Tuning a minibinder against an FPG-type domain protein

The target is an FPG-type domain-containing protein from a Verrucomicrobiota bacterium, and the sequence used here may be just one domain of it. The site is mostly helical, with arginines and lysines lying among aromatic and small nonpolar residues.

Target sequence: MGPDAIEIGLWQFKAIVGNRRGAVKAILLNQQLIAGIGNLYADEILFRARMHPATEAASLTDADLRRLFRATRYVLGKAIALKTDFNRFPKSWLLTHRGKRGRCPRCGGALKSVTIGGRTSWFCTHCQKQAS

Starting minibinder, 73 residues: DLDEDAVADLRDMYRTALATAFEDHPTPAGRRRYVRRLMRIVLPDPDPDFPLDRRLEALRAELLARADRRIGQ

Predicted complex (target, then binder):
């Protein structure tokens, strides 16, 4: 088990995620690297950070890592405060709109899915563009 | 420029944490401890390689002081 996501600071977060090969979502889901991020919340974190789930983690800039870290802490903190009760999450969050019929709560566009690390990842291609 | 997403997140967490503190924690001390914990989750203390924007630190301090006053009332 890696360290708990809500207990590590930015320095440790960057050491775990930065410069690592592989899709950023796969790294966030890997409990041996960082513990406490499930599939649903990984999608929310990436939606909030405006990052495509297949983004190569080694390509993330320092600013990208700071944004991802802050999104991680906010999403997990909010989930704790709302006791992981799906009915209490804001409609501005991606997770209440996941699925083939869901619409992006930010831009209104259709959501798309890809498979990352054997898990279905929902995201908005308009809001979560893959960097070149 | 000030990170407007971080400002919004901090203000939103303040509202959520304060409401939940009154719902779930019966004592003023427990409520203050709970709100402080959640606010530090969303905006953790700085480390050597990631100084926080001083305006975000000031906002967190202001919101915590406001929570203390509302809880102590």
């Amino acid at each position: 088990m890696g360290p708990d996501a809500i207990e590590i600071g930015l320095w440790q977060f960057k050491a775990i995620v930065g410069n690592r090969r592989g899709a950023v979502k796969a790294i966030l889901l890997n409990q041996q690297l960082i513990a406490g991020i499930g599939n649903l919340y990984a999608d929310e974190i990436l939606f909030r950070a405006r990052m495509h789930p297949a983004t190569e983690a080694a390509s993330l800039t320092d600013a990208d890592l700071r944004r991802l870290f802050r999104a991680t802490r906010y999403v997990l903190g909010k989930a704790i405060a709302l006791k992981t009760d799906f009915n209490r999450f804001p409609k501005s969050w991606l997770l209440t709109h996941r699925g083939k019929r869901g619409r992006c709560p930010r831009c209104g566009g259709a959501l798309k899915s890809v498979t990352i690390g054997g898990r279905t990842s929902w995201f908005c291609t308009h809001c979560q563009k893959q960097a070149s | 420029d000030l990170d407007e997403d971080a400002v919004a997140d901090l203000r939103d967490m303040y509202r959520t944490a304060l409401a939940t503190a009154f719902e779930d924690h019966p004592t003023p001390a427990g409520r203050r401890r709970y709100v402080r914990r959640l606010m530090r989750i969303v905006l953790p203390d700085p480390d050597p390689d990631f100084p926080l924007d001083r305006r975000l630190e000031a906002l967190r301090a202001e919101l915590l002081a406001r929570a203390d006053r509302r809880i102590g009332q």

All the structures and binding effects described here are computed, and none has been measured. Each variant is built on, and compared with, the best design so far, called the parent.

Valine in place of Leu38, in the binder's second helix, is predicted to weaken binding greatly. Leucine rests against the target's Ala81, while the shorter valine hardly reaches it. A residue as small as alanine probably needs its partner to supply the reach, and new contacts from the binder's Met13 and Thr20 do not compensate.

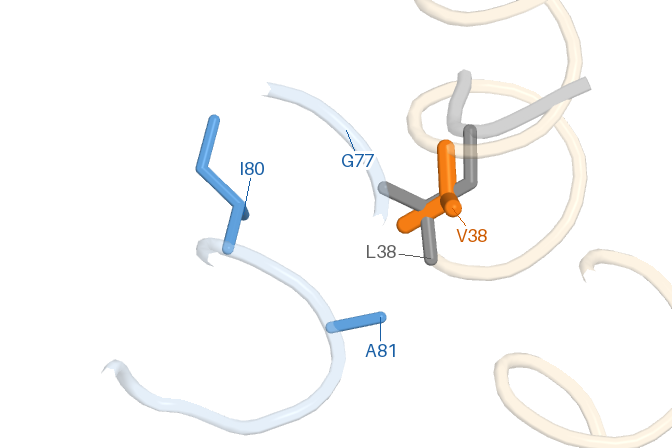
Valine in place of Leu38 near the target's Gly77, Ile80 and Ala81, with the old side chain gray, the new one orange and target residues blue. The close-ups each come from a single predicted structure, whose polar contacts are dashed; the discussion ignores those that don't recur across predictions.

The variant with isoleucine in place of Asp12 and leucine in place of Asp49 is expected to bind far less tightly than the parent. Asp12, in the first helix, hydrogen bonds to the target's Tyr74 and forms a salt bridge with its Lys78, while Asp49 sits in a loop without steady target contact. The variant cannot be placed reliably on the target. Losing Asp12 is the likelier cause, though the substitutions are not separated.

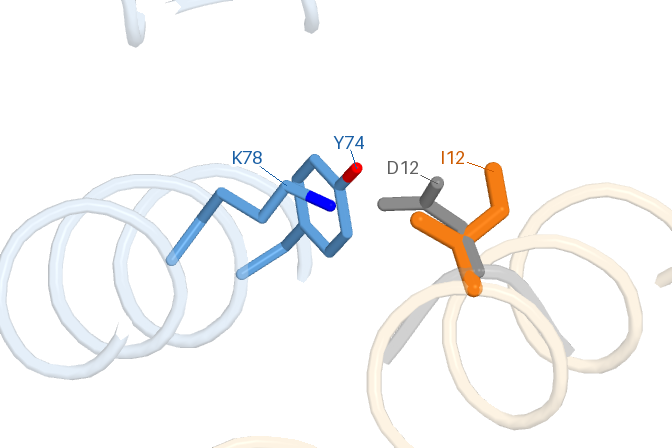
Isoleucine in place of Asp12, beside the target's Tyr74 and Lys78.

Should the first helix take leucine in place of Asp3 and lysine in place of Ala6, recognition of the target is predicted to deteriorate sharply. In the parent, Asp3 grazes the target's Arg70 and Ala6 lies against it. The variant has no dependable binding position, perhaps because removing an acid and adding a base makes this patch unwelcoming to arginine.

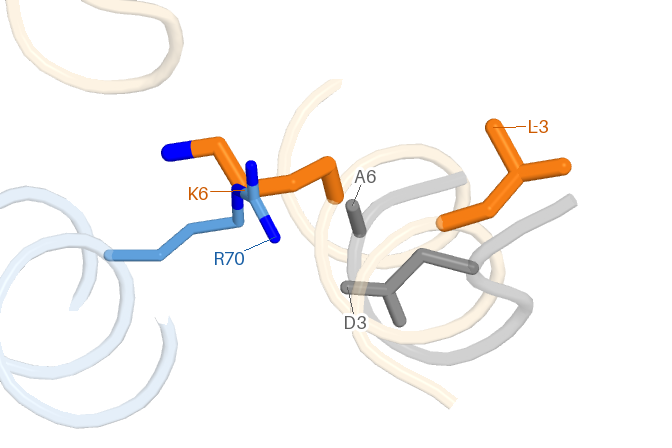
Leucine in place of Asp3 and lysine in place of Ala6 near the target's Arg70, with the variant overlaid on the parent's pose.

Serine in place of Asp24, farther along the first helix, gives a looser predicted complex. A salt bridge with the target's Lys83 becomes a hydrogen bond. Despite contacts gained elsewhere, a neutral hydroxyl seems a poorer partner for this lysine than a carboxylate.

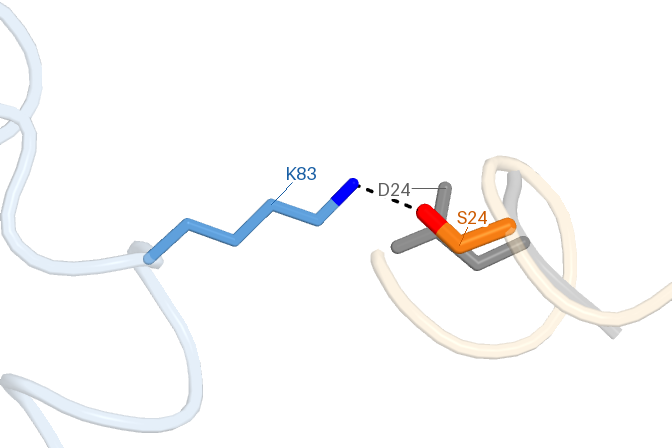
Serine in place of Asp24, beside the target's Lys83.

With lysine in place of Ala6 on its own, computed affinity declines steeply. The lysine still touches the target's Arg70, as alanine does, but brings a positive charge close to it. Repulsion is the likely explanation, and this substitution could account for the earlier loss without any change at the binder's Asp3.

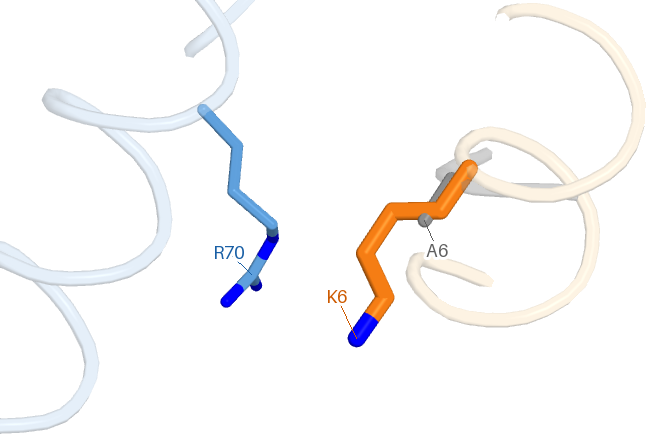
Lysine in place of Ala6, beside the target's Arg70.

When isoleucine is modelled in place of Thr16, in the first helix, the complex is strongly destabilized. Threonine nestles against the target's Lys78 and Leu82 and hydrogen bonds to the lysine. Isoleucine keeps the packing and extends it to the target's Ala81, but has no hydroxyl. The hydrogen bond appears to be worth more than the extra nonpolar contact.

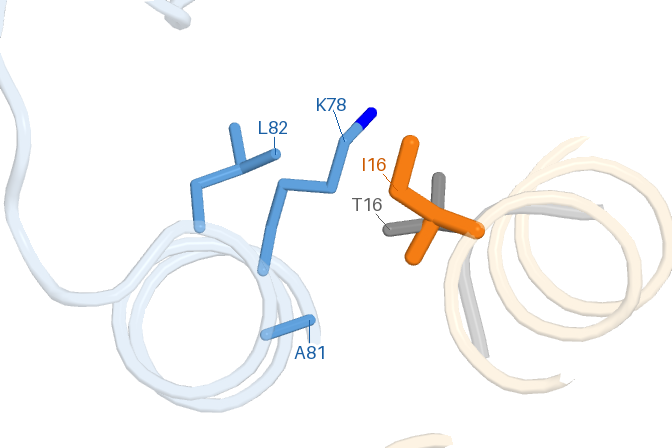
Isoleucine in place of Thr16, among the target's Lys78, Ala81 and Leu82.

Glutamine in place of Asp12 weakens predicted binding severely. Where aspartate holds the target's Tyr74 and Lys78, the variant finds no convincing fit. Glutamine can hydrogen bond, but it is longer and uncharged, and either difference could matter.

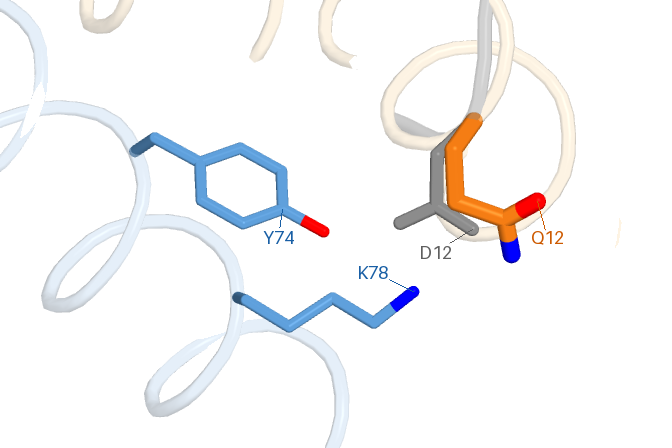
Glutamine in place of Asp12 near the target's Tyr74 and Lys78, overlaid on the parent's pose.

The variant with tryptophan in place of Thr16 and phenylalanine in place of Val42 is predicted to bind much less tightly. In the parent, Thr16 meets the target's Lys78 and Leu82, and Val42, in the second helix, leans on its Tyr74. No reliable arrangement emerges for the variant. The large rings may crowd the interface, and the threonine hydroxyl is gone again, but neither substitution can be singled out.

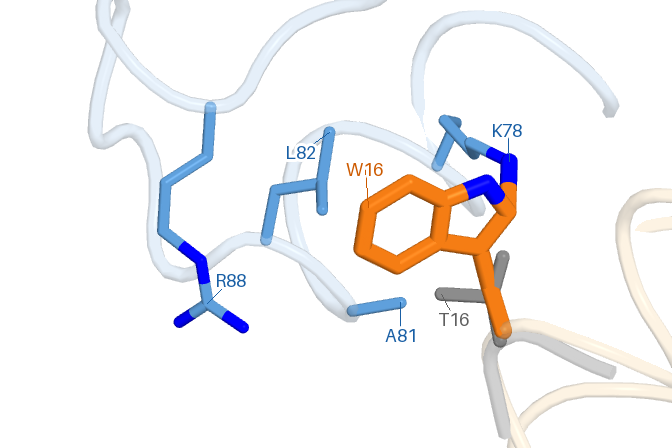
Tryptophan in place of Thr16, with the target's Lys78, Ala81, Leu82 and Arg88.

Should valine stand in place of Pro44, in the loop after the second helix, recognition is expected to deteriorate greatly. Proline touches the target's Phe69 and Arg73, whereas valine keeps only Phe69. The proline ring probably supplies both a fitting surface and a stiffer loop.

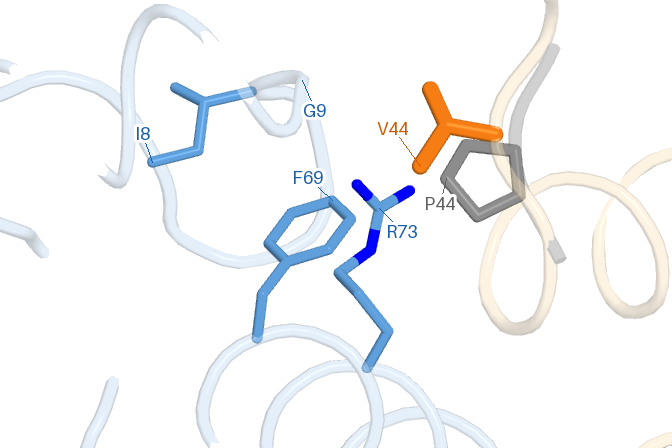
Valine in place of Pro44, with the target's Ile8, Gly9, Phe69 and Arg73.

Alanine in place of Pro44 comes out looser than the parent in the prediction, though less so than valine. It likewise keeps the target's Phe69 and loses Arg73, which supports a role for that contact. The contacts do not explain why alanine costs less.

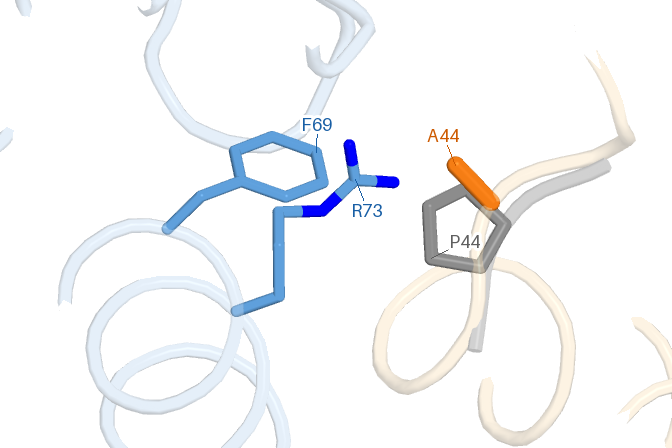
Alanine in place of Pro44, beside the target's Phe69 and Arg73.

With asparagine in place of Asp12, computed affinity falls far below the parent's. The variant cannot be positioned with confidence. Asparagine is nearly the same size as aspartate, so the missing negative charge opposite the target's Lys78 is the likely cause.

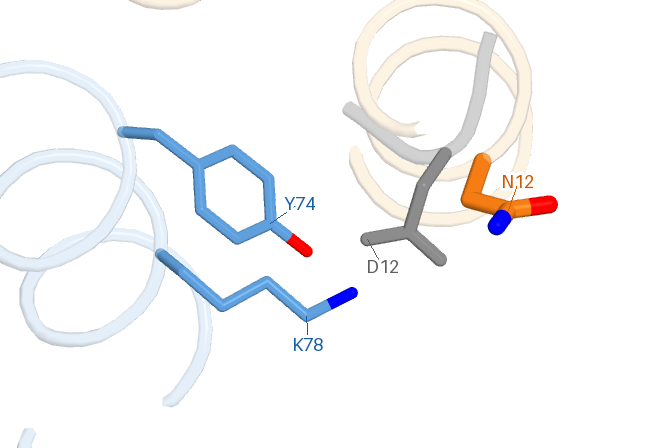
Asparagine in place of Asp12 near the target's Tyr74 and Lys78, overlaid on the parent's pose.

When glycine is modelled in place of Asp9, in the first helix, the complex is stabilized. Aspartate forms a salt bridge with the target's Arg48 and lies against its Tyr74, while glycine only brushes them. The binder's Asp5 gains a backbone hydrogen bond with that arginine, but the contacts do not fully explain the gain. This variant becomes the parent.

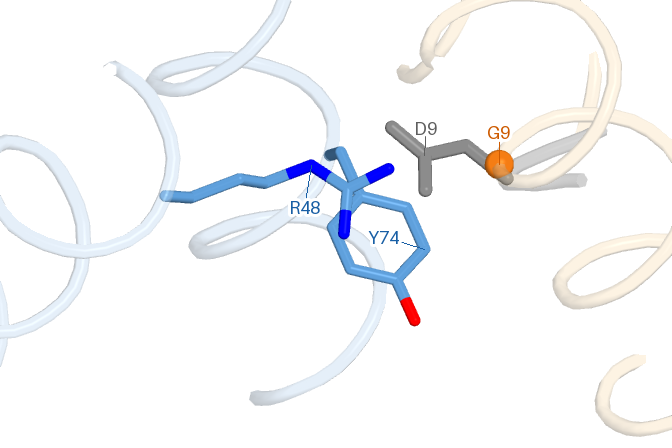
Glycine in place of Asp9, beside the target's Arg48 and Tyr74.

Serine in place of Leu38 is predicted to weaken binding drastically. Leucine covers the target's Ala81, and with serine the binder has no well-defined placement. As with valine, shortening this side chain seems to remove needed packing, and serine is polar besides.

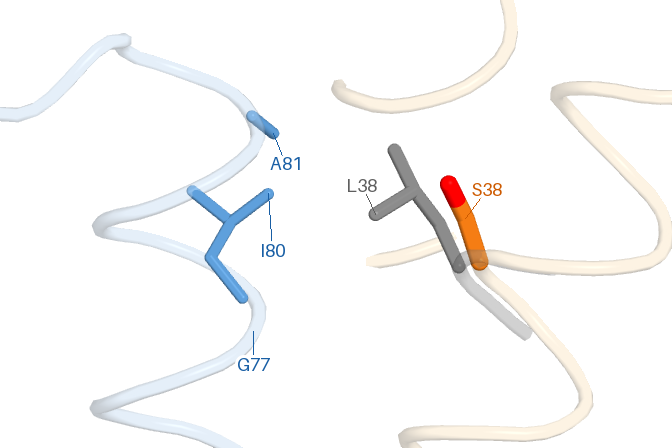
Serine in place of Leu38 near the target's Gly77, Ile80 and Ala81, overlaid on the parent's pose.

The variant with serine in place of Asp12 and tyrosine in place of Phe50 is expected to bind less tightly than the parent. Serine hydrogen bonds to the target's Tyr74 and Lys78 but gives up the salt bridge. In the binder's loop, Phe50 touches the target's Trp11, and tyrosine also reaches its Leu10 and Lys14. The loss is milder than with other Asp12 replacements, but that could reflect the serine, the tyrosine or the new parent.

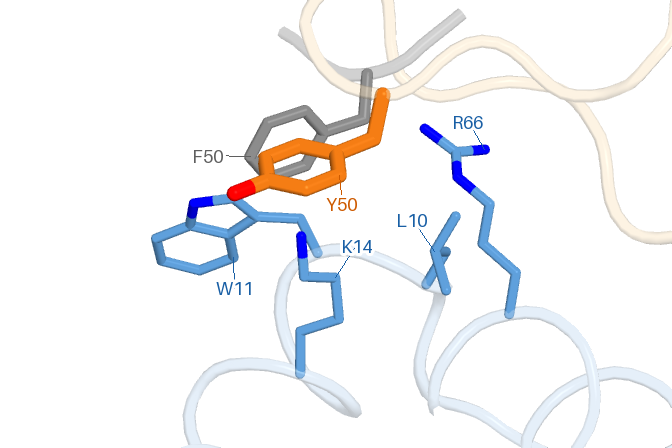
Tyrosine in place of Phe50, with the target's Leu10, Trp11, Lys14 and Arg66.

Should proline go in place of Leu2, recognition is predicted to improve. Leucine has no steady contact, whereas proline settles against the target's Arg67, and proline is generally well tolerated at the start of a helix. The binder's Asp47 gains a salt bridge with the target's Arg66, its Phe50 meets the same arginine, and its Met13 reaches the target's Tyr74. These gains seem to outweigh a lost salt bridge between the binder's Asp3 and the target's Arg70. Pro2 joins Gly9 in the parent.

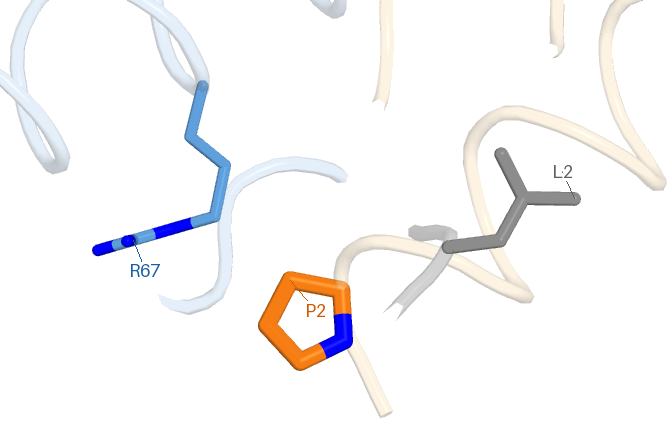
Proline in place of Leu2 beside the target's Arg67, with the old binder overlaid on the new pose.

Asparagine in place of Gly9, together with aspartate in place of Phe50, gives a tighter predicted complex. Asparagine hydrogen bonds to the target's Arg48 and rests on its Tyr74, both of which glycine scarcely reaches. Aspartate keeps the contact with the target's Arg66 and adds salt bridges to it and to Arg70. Both changes look suited to these basic patches, so neither gets sole credit, and both are carried forward.

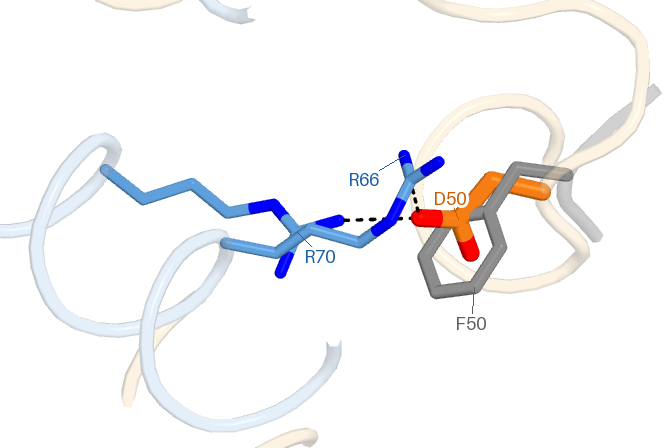
Aspartate in place of Phe50, beside the target's Arg66 and Arg70.

With aspartate in place of Met13, in the first helix, computed affinity drops sharply. Methionine lies across the target's Tyr74, Gly77 and Lys78, and the variant has no trustworthy fit. Even near a lysine, a short charged side chain probably cannot replace a flexible nonpolar one filling the space above a glycine.

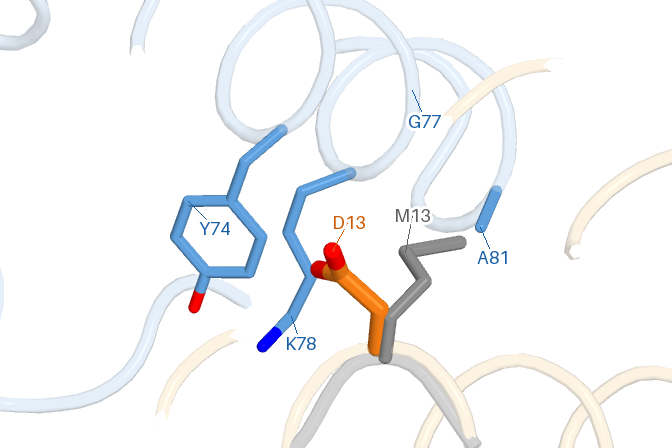
Aspartate in place of Met13 near the target's Tyr74, Gly77, Lys78 and Ala81, overlaid on the parent's pose.

The best design carries proline in place of Leu2, asparagine in place of Asp9 and aspartate in place of Phe50. It is predicted to bind far better than the starting design, with a confidently modelled interface.

Final sequence: DPDEDAVANLRDMYRTALATAFEDHPTPAGRRRYVRRLMRIVLPDPDPDDPLDRRLEALRAELLARADRRIGQ

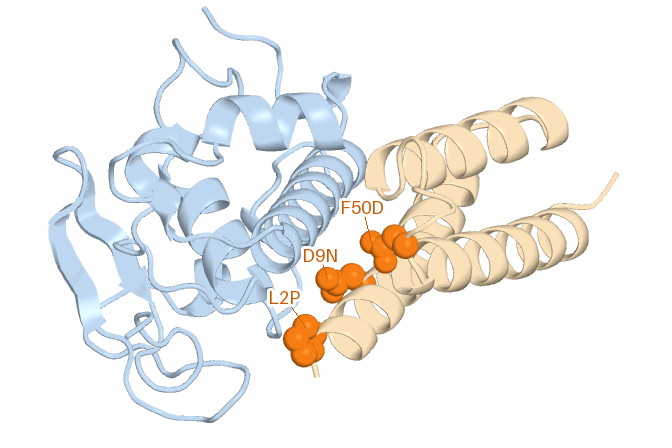
The final complex, with the target pale blue, the binder pale orange and the side chains that differ from the start as orange spheres.

For this target, the predictions favor a closely fitted nonpolar center. The binder's Met13, Leu38 and Val42 cover the target helix from Tyr74 to Ala81, and its Pro44 meets the target's Phe69 and Arg73. Beside them, the target's Lys78 appears to want a negative charge from the binder's Asp12 and a hydroxyl from its Thr16.

Around that center, the favored design sets acids against the target's bases: Asp24 faces target Lys83, and the binder's Asp47, Asp50 and Asp53 face the target's Arg66 and Arg70 patch. Proline is favored at binder position 2, and position 9 does well with a neutral residue despite the nearby arginine. The predictions argue against a positive charge at binder position 6, neutralizing Asp12 or Asp24, making Thr16 larger and nonpolar, shortening Leu38, replacing Pro44 with valine or alanine, and putting an acid where Met13 packs.